The target is a glutathione S-transferase from flowering plants (Mesangiospermae).

Target sequence: MILALKKKRNKKKLMEDENKVTLHGMWISSYAKTVELALKIKGIAFDYVEEDLSNKSSLLLKYNPVYKKVPVLLHRGRPVSESLVILEYIDETWKNQPRFLPDDPYERARVRFWAIYCRQISDTMKKAFISAQEVDEDRAFDEFFEKLQVMEEGMKDFFPGERSNNCSENLGLLDIIIVGSLGTYKAAEEVLGMKVLDPERNPFIYSWVNTLLELPLVKQTLPPHDKVVSRLEFIKQNGFTFQTNI

Starting minibinder sequence: MFRFDPTEEQQAALRRHLSKASDEDVANLVEVFAGIFDTDNGDQPPAESIADVARDYLARRRAAR

Computed backbone of the complex, before any changes:
């Protein structure tokens, strides 16, 4: 009987190794954080590998040879790259609740459209932050605020003002993406001395993001506020100088 | 998606600027541009970036010591 129990235990270990999930990420990468959050929402155990982007590992270069970037998800020894691709892979592979994407093809298309749009908001925020010392600071954020207003109106149609503080079991793809895009907005506000999310201009997005920030899984996944502030201060003091002097 | 592709002149200017920075500051610059300001590329071909130039500079500087 002891040999049978040991044999059963060894078989369980082998099956767990074959189903092993590994995430190659970086602690402040919004894209890597959306994948990390998605795995946690699904209740998927994973090993996390922090990549040193100043000295990229040979494994990262092997797994994503085209773009050489994080995130990379390893599942059953096979790599998946690009955060939106990975998020859909997770939802298709582990069909337990919550589902990130709806089954109806039209609603599925609407979610994908807004996920792509929301990612563009993040990109315009990053560009505005870098450019602020080279252009009038007031105008550096105009594209970001314009896109944020478009998102505000689009989300009223999608979530008719009743996005509650339920548990993580109700989170979908747009919740995951908005956390990655805007979840550290308070650090940006502190460094810039200006509002990034204004409750008077964007009341829905403001409420939506701050509701998500109260969720334990979100708090556990996002980088520490003080570390984000420190890194954004470094960019403000040093990153613009490197770009402007070129 | 628009990416920064520094010319050889821009790379040389960047290296002159980096010569005034510590190894730690150059490594932090790489982390910032590759970590925070990197994007999913999707439909863009891979291109050299500020992070790539700084990474190469740091490796060369460490090897020379």
């Amino acid at each position: 009987m002891i040999l049978a129990l040991k044999k059963k235990r060894n078989k369980k270990k082998l099956m767990e190794d074959e189903n092993k999930v590994t995430l190659h990420g970086m602690w402040i990468s919004s894209y890597a954080k959306t994948v990390e959050l998605a795995l946690k929402i699904k209740g998927i155990a994973f090993d996390y590998v922090e990549e040193d982007l100043s000295n990229k590992s040979s494994l990262l270069l092997k797994y994503n040879p085209v773009y050489k970037k994080v995130p990379v998800l390893l599942h059953r020894g096979r790599p998946v790259s690009e955060s939106l691709v990975i998020l859909e892979y997770i939802d298709e592979t582990w069909k337990n609740q919550p589902r990130f994407l709806p089954d109806d093809p039209y609603e599925r298309a609407r979610v994908r459209f807004w996920a792509i749009y929301c990612r563009q908001i993040s990109d315009t925020m990053k560009k505005a932050f870098i450019s602020a010392q080279e252009v009038d600071e007031d105008r550096a954020f105009d594209e970001f605020f314009e896109k944020l207003q478009v998102m505000e109106e689009g989300m009223k149609d999608f979530f008719p003002g009743e996005r509650s503080n339920n548990c993580s079991e109700n989170l979908g793809l747009l919740d995951i993406i908005i956390v990655g895009s805007l979840g550290t907005y308070k650090a940006a506000e502190e460094v810039l001395g200006m509002k990034v999310l204004d409750p008077e201009r964007n009341p829905f997005i403001y409420s939506w993001v701050n509701t998500l920030l109260e969720l334990p899984l979100v708090k556990q996944t996002l980088p520490p506020h003080d570390k984000v502030v420190s890194r954004l201060e470094f960019i403000k003091q040093n990153g613009f100088t490197f770009q402007t002097n070129i | 998606m628009f990416r920064f592709d520094p010319t050889e002149e821009q790379q040389a200017a960047l290296r002159r600027h980096l010569s005034k920075a510590s190894d730690e500051d150059v490594a932090n610059l790489v982390e910032v541009f590759a970590g925070i300001f990197d994007t999913d590329n999707g439909d863009q071909p891979p291109a050299e970036s500020i992070a790539d130039v700084a990474r190469d500079y740091l490796a060369r500087r460490r090897a020379a010591r």

All structures and changes in binding described here come from computation, not measurement.

Q: How would binding to the target shift if the binder took on E31Y/T39M?

A: It would likely weaken, so the starting design remains the incumbent, the best so far. Binder E31, in helix 2, lies against target M26, hydrogen-bonds to target W27 and forms a salt bridge with target R231. Binder T39, in the following loop, touches target D123 and has a backbone hydrogen bond with target K69. The mutant cannot be placed reliably on the target. Tyrosine lacks the charge for the salt bridge, a plausible cause, but either replacement could be responsible.

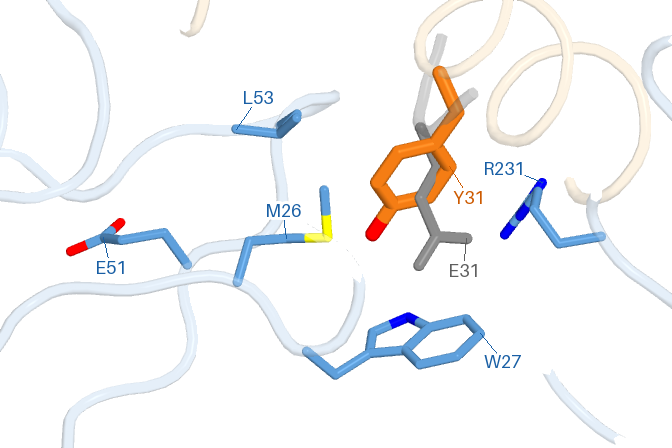
E31Y is shown with target M26, W27 and R231, with the old side chain in gray, the new one in orange and target residues in blue. Here and below, any dashes link polar atoms that lie close in one sampled model; some don't hold up in repeat predictions, and the text doesn't count them.

Q: Does S49A make this binder stickier to the target?

A: Yes, it is predicted to be stickier, and this mutant becomes the incumbent. Neither serine nor alanine at this helix 3 position keeps in contact with the target, although binder L18 now meets target F240. Alanine favors helices more than serine does, so the benefit may come indirectly from a steadier binder fold.

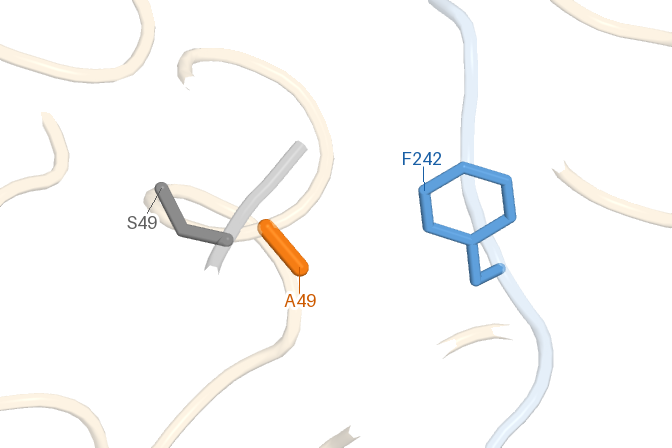
S49A is shown with target F242.

Q: Could D40N cost the binder some of its grip on the target?

A: Yes, the modelled grip loosens, and D40 stays. In the incumbent, this loop aspartate rests against target Y31, shares a backbone hydrogen bond with it and forms a salt bridge with target R119, while sitting near the like charge of target E82. Asparagine is similar in shape but neutral, and the mutant's placement is uncertain. The attraction to the arginine seems to outweigh any repulsion from the glutamate.

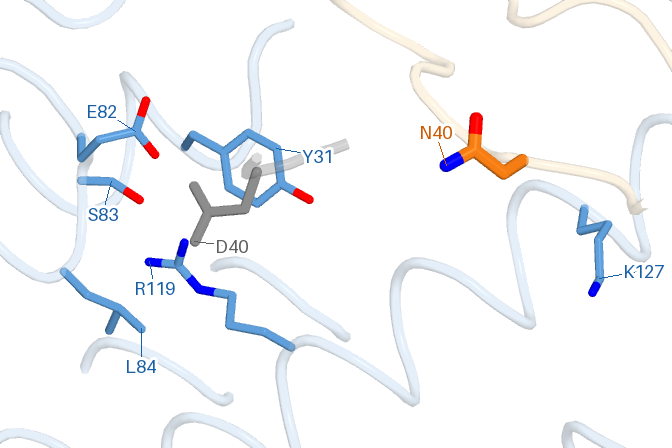
D40N is overlaid on the incumbent's pose, with target Y31, E82, S83 and R119.

Q: What would happen to binding with E31L/R62A?

A: It would probably weaken sharply, and neither replacement is kept. Leucine cannot reproduce the hydrogen bond and salt bridge that binder E31 makes with target W27 and R231. Binder R62, in helix 3, has no lasting contact to lose, so suspicion falls on position 31. That remains an inference, since the two change together and no dependable complex emerges.

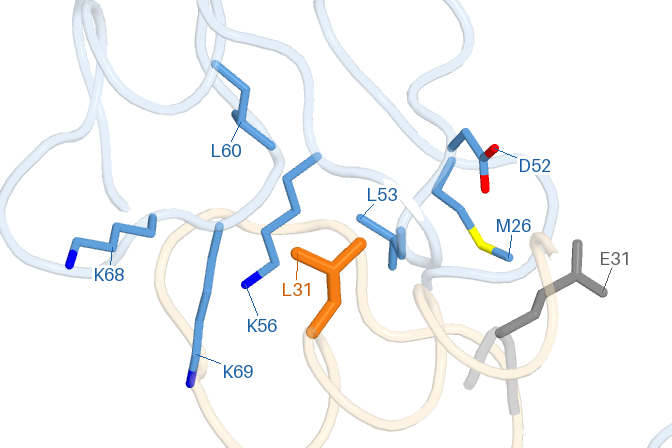
E31L is overlaid on the incumbent's pose, with target M26, L53, K56 and K69.

Q: Is the binder any stickier with A34T/I50N?

A: No, it is expected to be less sticky, and the incumbent stands. Binder A34, in helix 2, sits against target L53, while binder I50, in helix 3, leans on target T241 and F242. How the mutant sits is unresolved. Branched threonine may fit poorly where alanine did, or polar asparagine may be a poor partner for the target's aromatic ring.

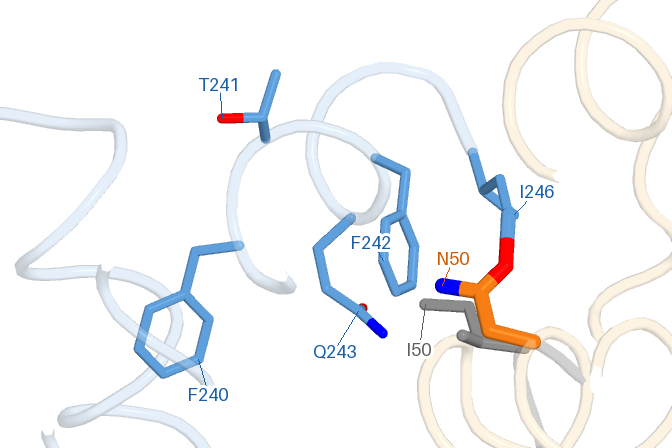
I50N is shown with target F240, T241 and F242.

Q: Might D38W/L58H loosen the binder's hold?

A: Yes, the predicted hold is much looser, and the mutant is dropped. Binder D38, in the loop after helix 2, has a salt bridge with target K69 and a backbone hydrogen bond with target K126. Binder L58, in helix 3, only grazes target S54. A bulky tryptophan may crowd the loop against the target, but there is no trustworthy structure to confirm this or to clear L58H.

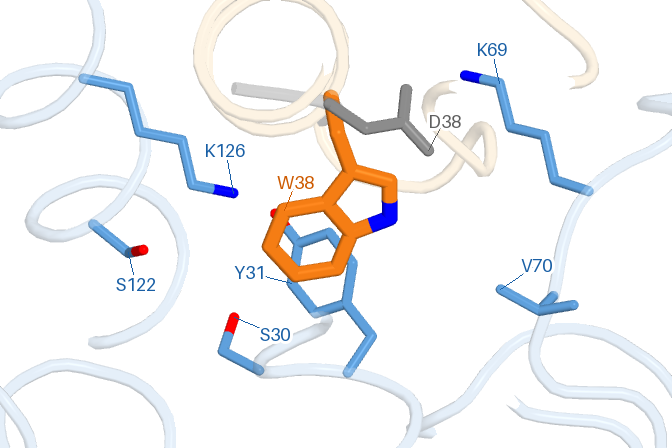
D38W is overlaid on the incumbent's pose, with target Y31, K69 and K126.

Q: How would binding respond to L14R/L58Y?

A: It would likely fall a long way, so both leucines stay. Binder L14, in helix 1, nestles against target F240 and F242, whereas binder L58 merely brushes target S54. The mutant finds no convincing position on the target. Putting charged arginine on a greasy patch is a reasonable explanation, although replacing L58 could also disturb the binder.

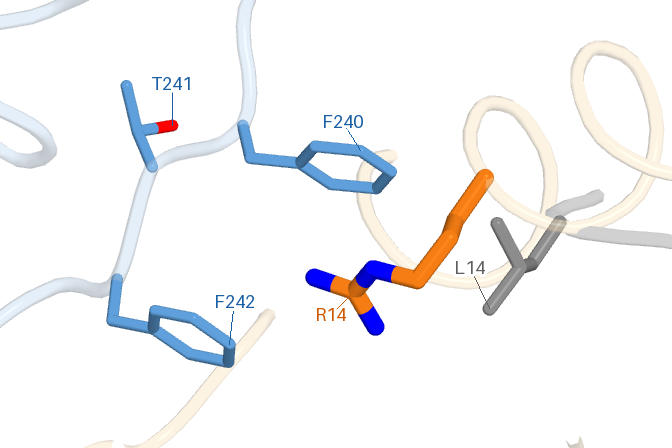
L14R is shown with target F240, T241 and F242.

Q: Does L29W help the binder stick?

A: No, it is computed to be about equally sticky, and L29 is retained. This helix 2 leucine touches target F234 and F240. Tryptophan instead touches target F234 and I235 and hydrogen-bonds to the backbone of target N238. Elsewhere, binder A13 takes over from L18 against target F240, and binder E48 reaches target K69. The site appears to have room for a large ring, with gains and losses roughly cancelling.

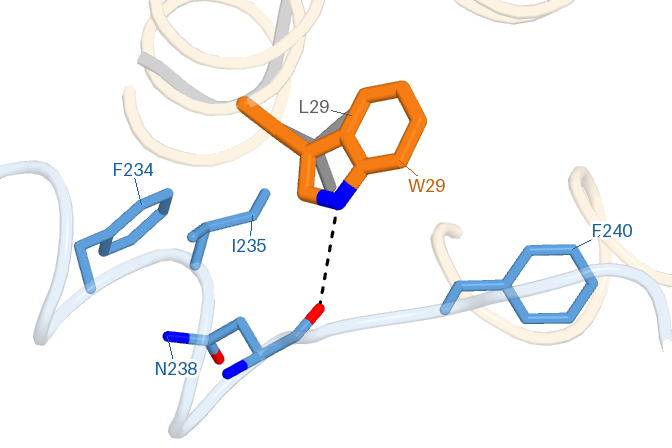
L29W is shown with target F234, I235, N238 and F240.

Q: Could N41I/R62P take away some of the binder's grip?

A: Yes, a great deal of it in the prediction, and the incumbent is unchanged. Neither binder N41, in the loop, nor binder R62, in helix 3, consistently touches the target, and the mutant's binding mode is unclear, so contacts do not explain the result. Backbone shape might: proline disrupts helices, and isoleucine adopts tight turns less readily than asparagine.

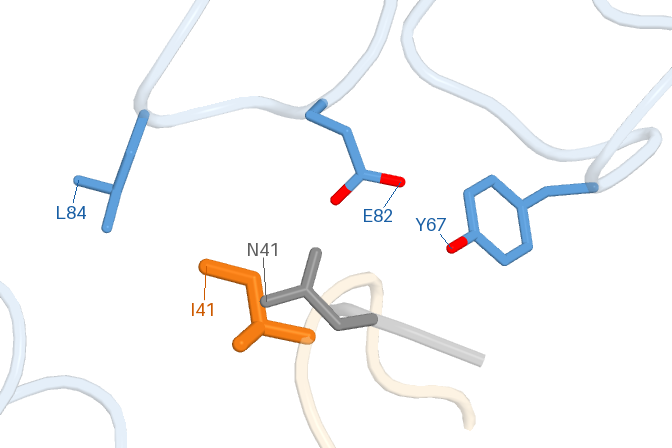
N41I is shown with target Y67, E82 and L84.

Q: What would L18F/F37N do to binding?

A: It would probably weaken it, and the pair is set aside. Binder L18, in helix 1, contacts target F240. Binder F37, in helix 2, lies among target K126, F129, I130 and I235, a largely hydrophobic setting. Small, polar asparagine would be expected to fill that space poorly, though the mutant cannot be positioned with confidence and L18F may share the blame.

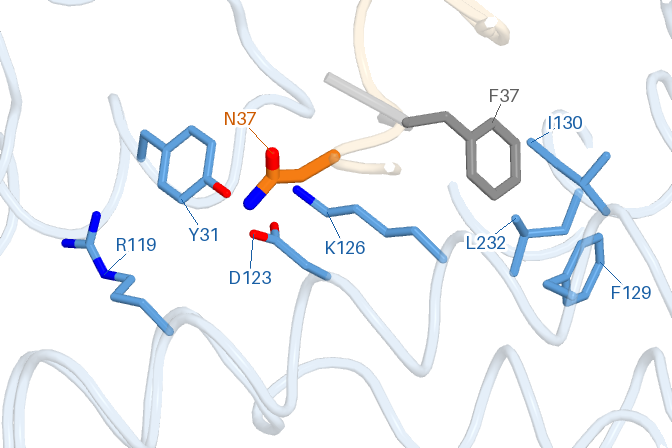
F37N is overlaid on the incumbent's pose, with target K126, F129 and I130.

Q: Does N28M/D38G make for a stickier binder?

A: Yes, it is predicted to be far stickier, and both replacements join S49A in the incumbent. In helix 2, binder N28 touches only target F234, while methionine also reaches target R231. Glycine at binder position 38 gives up the salt bridge with target K69 and the backbone hydrogen bond with target K126, and just skims target Y31 and K126. Its neighbors adjust: binder T39 leaves target D123 and gains a hydrogen bond to target K69, and binder D40 trades its backbone hydrogen bond with target Y31 for packing against target P71 and E82. Wider nonpolar contact, a more pliable loop or both could account for the gain.

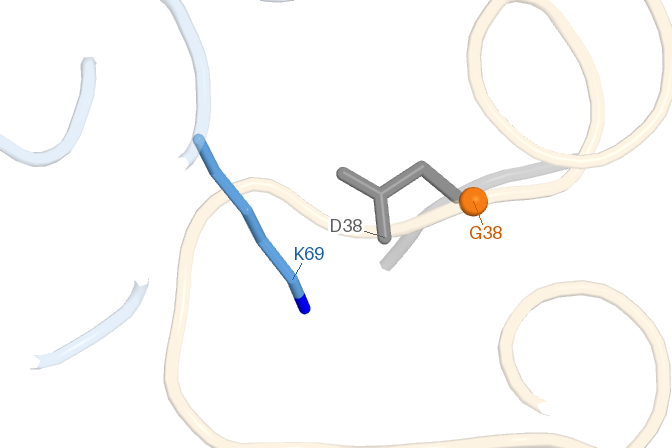
D38G is shown with target K69.

Q: Could the binder lose some grip through M28Q/N41V?

A: Yes, the computed grip loosens greatly, so M28 and N41 remain. The immediate partners do not explain it: glutamine still lies against target R231 and F234, and valine keeps the backbone hydrogen bond with target K69 and the contact with target E82. Farther off, binder F4, P6 and Q10 lose target F242, although binder H17 gains it and the loop adds contacts with target K69 and S83. Greater polarity at position 28 or an awkwardly branched residue at 41 may be at fault.

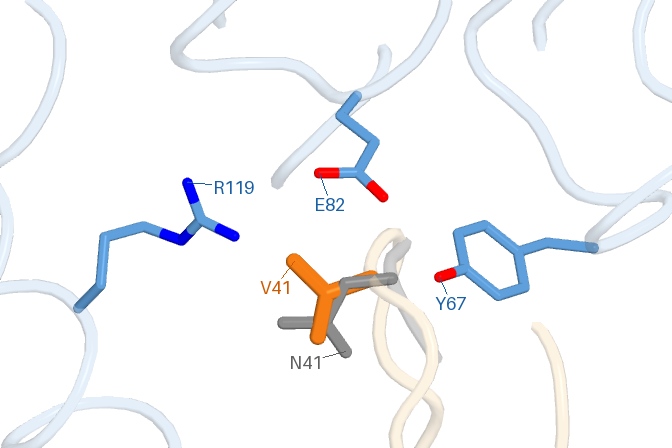
N41V is shown with target Y67, E82 and R119.

Q: How would binding shift if the binder carried N41H/A49F?

A: It would likely weaken, and neither replacement goes forward. Histidine preserves the backbone hydrogen bond with target K69 but loses the asparagine's contact with target E82. Binder A49 touches target F242 in the current incumbent, whereas phenylalanine finds no stable partner, and binder F4 and P6 also part from target F242. The larger side chain may disrupt how the binder closes around that ring, but its effect cannot be separated from that of N41H.

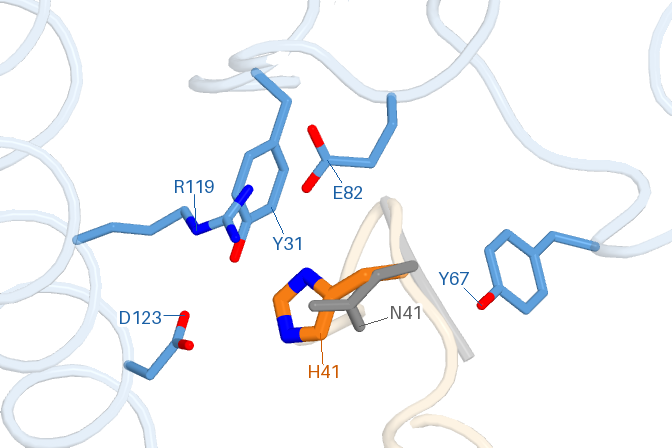
N41H is shown with target Y67, E82 and R119.

Q: Would D25N/I36M make the binder stickier?

A: No, it is modelled as about equally sticky, and the incumbent holds. Both helix 2 positions keep their partners. Binder residue 25 still touches target F234, suggesting that its charge matters little. Methionine, like isoleucine, meets target I28 and L232 and has a backbone hydrogen bond with target K126. An added contact between binder F33 and target I130 brings no evident benefit.

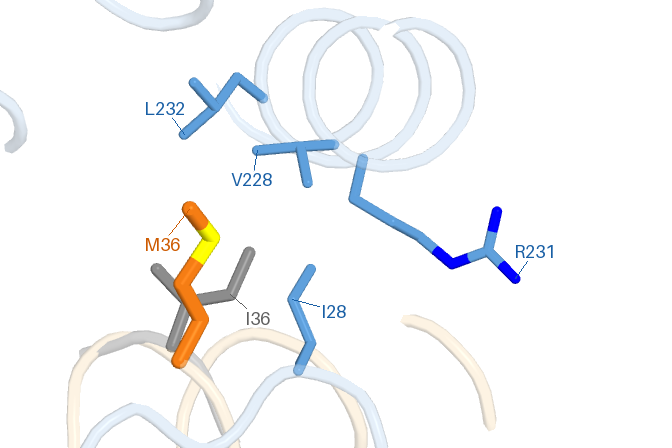
I36M is shown with target I28, V228, R231 and L232.

Q: Could D43E cost the binder any of its hold?

A: No, the predicted hold stays about as before, and D43 is kept. This loop position has a backbone hydrogen bond with target K69 whichever acid occupies it, which may explain the indifference. The longer glutamate comes near the like charge of target D123, and binder E31 loses its packing against target W27, without a clear penalty.

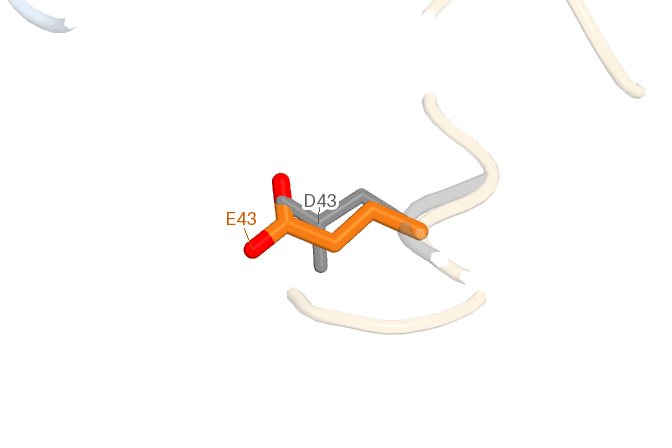
D43E is shown with no target residue near enough to draw.

Q: How would E31W change binding to the target?

A: It would probably weaken it severely, so the glutamate stays. Binder E31 fits against target M26, W27 and R231, hydrogen-bonding to the tryptophan and pairing with the arginine's charge. With a bulky neutral ring there, no reliable bound arrangement is found. This replacement acts alone, and it agrees with the earlier mutants carrying tyrosine and leucine: the site appears to prefer an acid to a hydrophobic side chain.

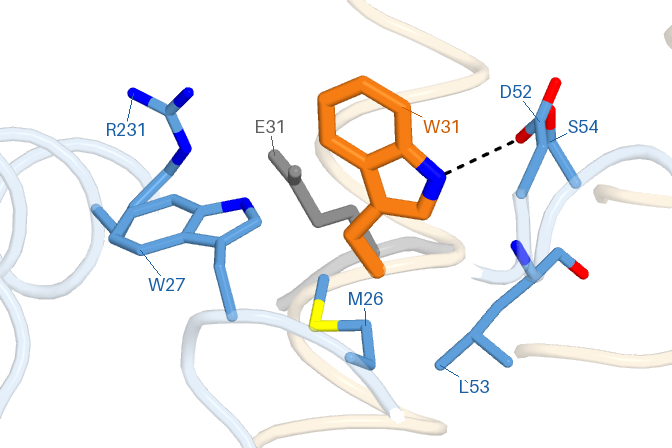
E31W is shown with target M26, W27, L53 and R231.

Q: Does Q11E/I36M add to the binder's stickiness?

A: No, expected stickiness is about the same, and the mutant is not adopted. Binder Q11, in helix 1, has no persistent target partner, and glutamate makes only glancing contact with target F242. Methionine again repeats the isoleucine's contacts with target I28, K126 and L232. Binder F33 and V53 pick up target I130 and F242 respectively, while binder R55 slips off target K56, to little net effect.

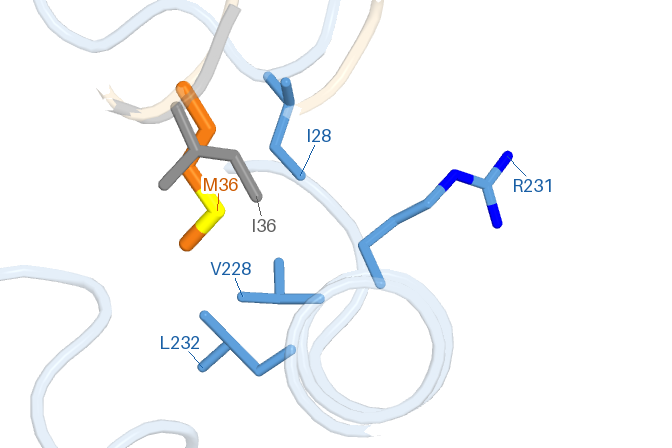
I36M appears alongside target I28, V228, R231 and L232.

Q: Could F33Y/I36W cost the binder some of its grip?

A: No, the predicted grip tightens, and this mutant becomes the incumbent. Tryptophan keeps the isoleucine's contacts with target I28 and L232 and its backbone hydrogen bond with target K126. It also presses against target M125, K126, F129 and A188 and hydrogen-bonds to target T184, apparently filling a pocket that isoleucine and methionine leave partly empty. Binder F33 lies against target I235 and F240; tyrosine lies against target I235 and G239 and hydrogen-bonds to the backbone of target F240. Binder Q10 and H17 also gain hydrogen bonds to the target backbone, at Q243 and G239. Both replacements look useful, but neither is tested alone.

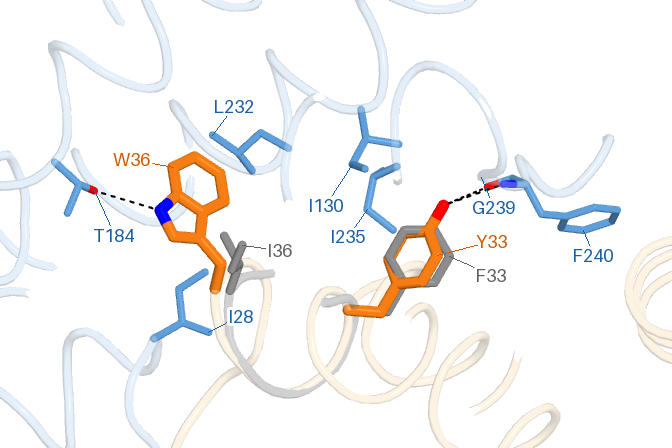
F33Y/I36W is shown with target I28, T184, L232, I235, G239 and F240.

The best design overall carries N28M/F33Y/I36W/D38G/S49A. It is predicted to bind far better than the start, and its interface is modelled with confidence.

Final sequence: MFRFDPTEEQQAALRRHLSKASDEDVAMLVEVYAGWFGTDNGDQPPAEAIADVARDYLARRRAAR

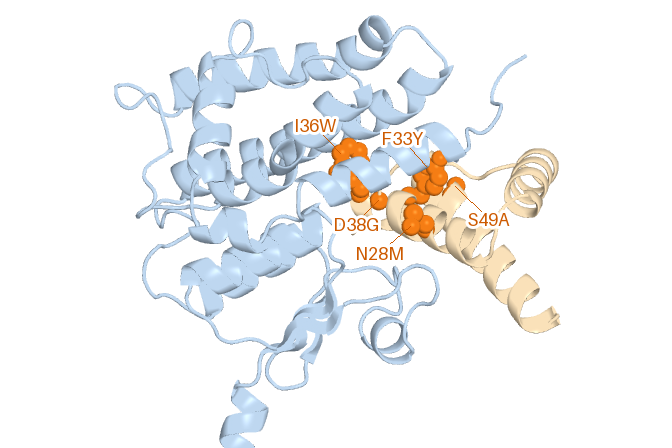
The whole final complex is shown with the target in pale blue, the binder in pale orange and the side chains that differ from the start as orange spheres.

For this target, the predictions favor a binder whose helix 2 presents a broad hydrophobic face with a well-placed acid. That acid is binder E31, paired with target W27 and R231. Large aromatics at binder positions 36 and 37 suit the surface around target K126, F129 and L232, tyrosine at 33 adds a bond to the target backbone, and methionine at 28 covers target R231 and F234. The support for these aromatics and the methionine comes from paired replacements.

In the binder's following loop, the favored pattern is glycine at 38, aspartate at 40 facing target R119, and asparagine at 41, with the aspartate the only one tested alone. In helices 1 and 3, it is nonpolar L14 and I50 against target F240 and F242, with a small alanine at binder position 49.

The predictions argue against replacing binder E31 with a hydrophobic residue or neutralizing binder D40. With less certainty, they also discourage bulk at binder positions 38 and 49, branched residues at 34 and 41, polar residues at 14, 28, 37 and 50, and proline in helix 3. Extra size seems to pay only where the target has space to fill, and added contacts alone do not ensure stronger predicted binding.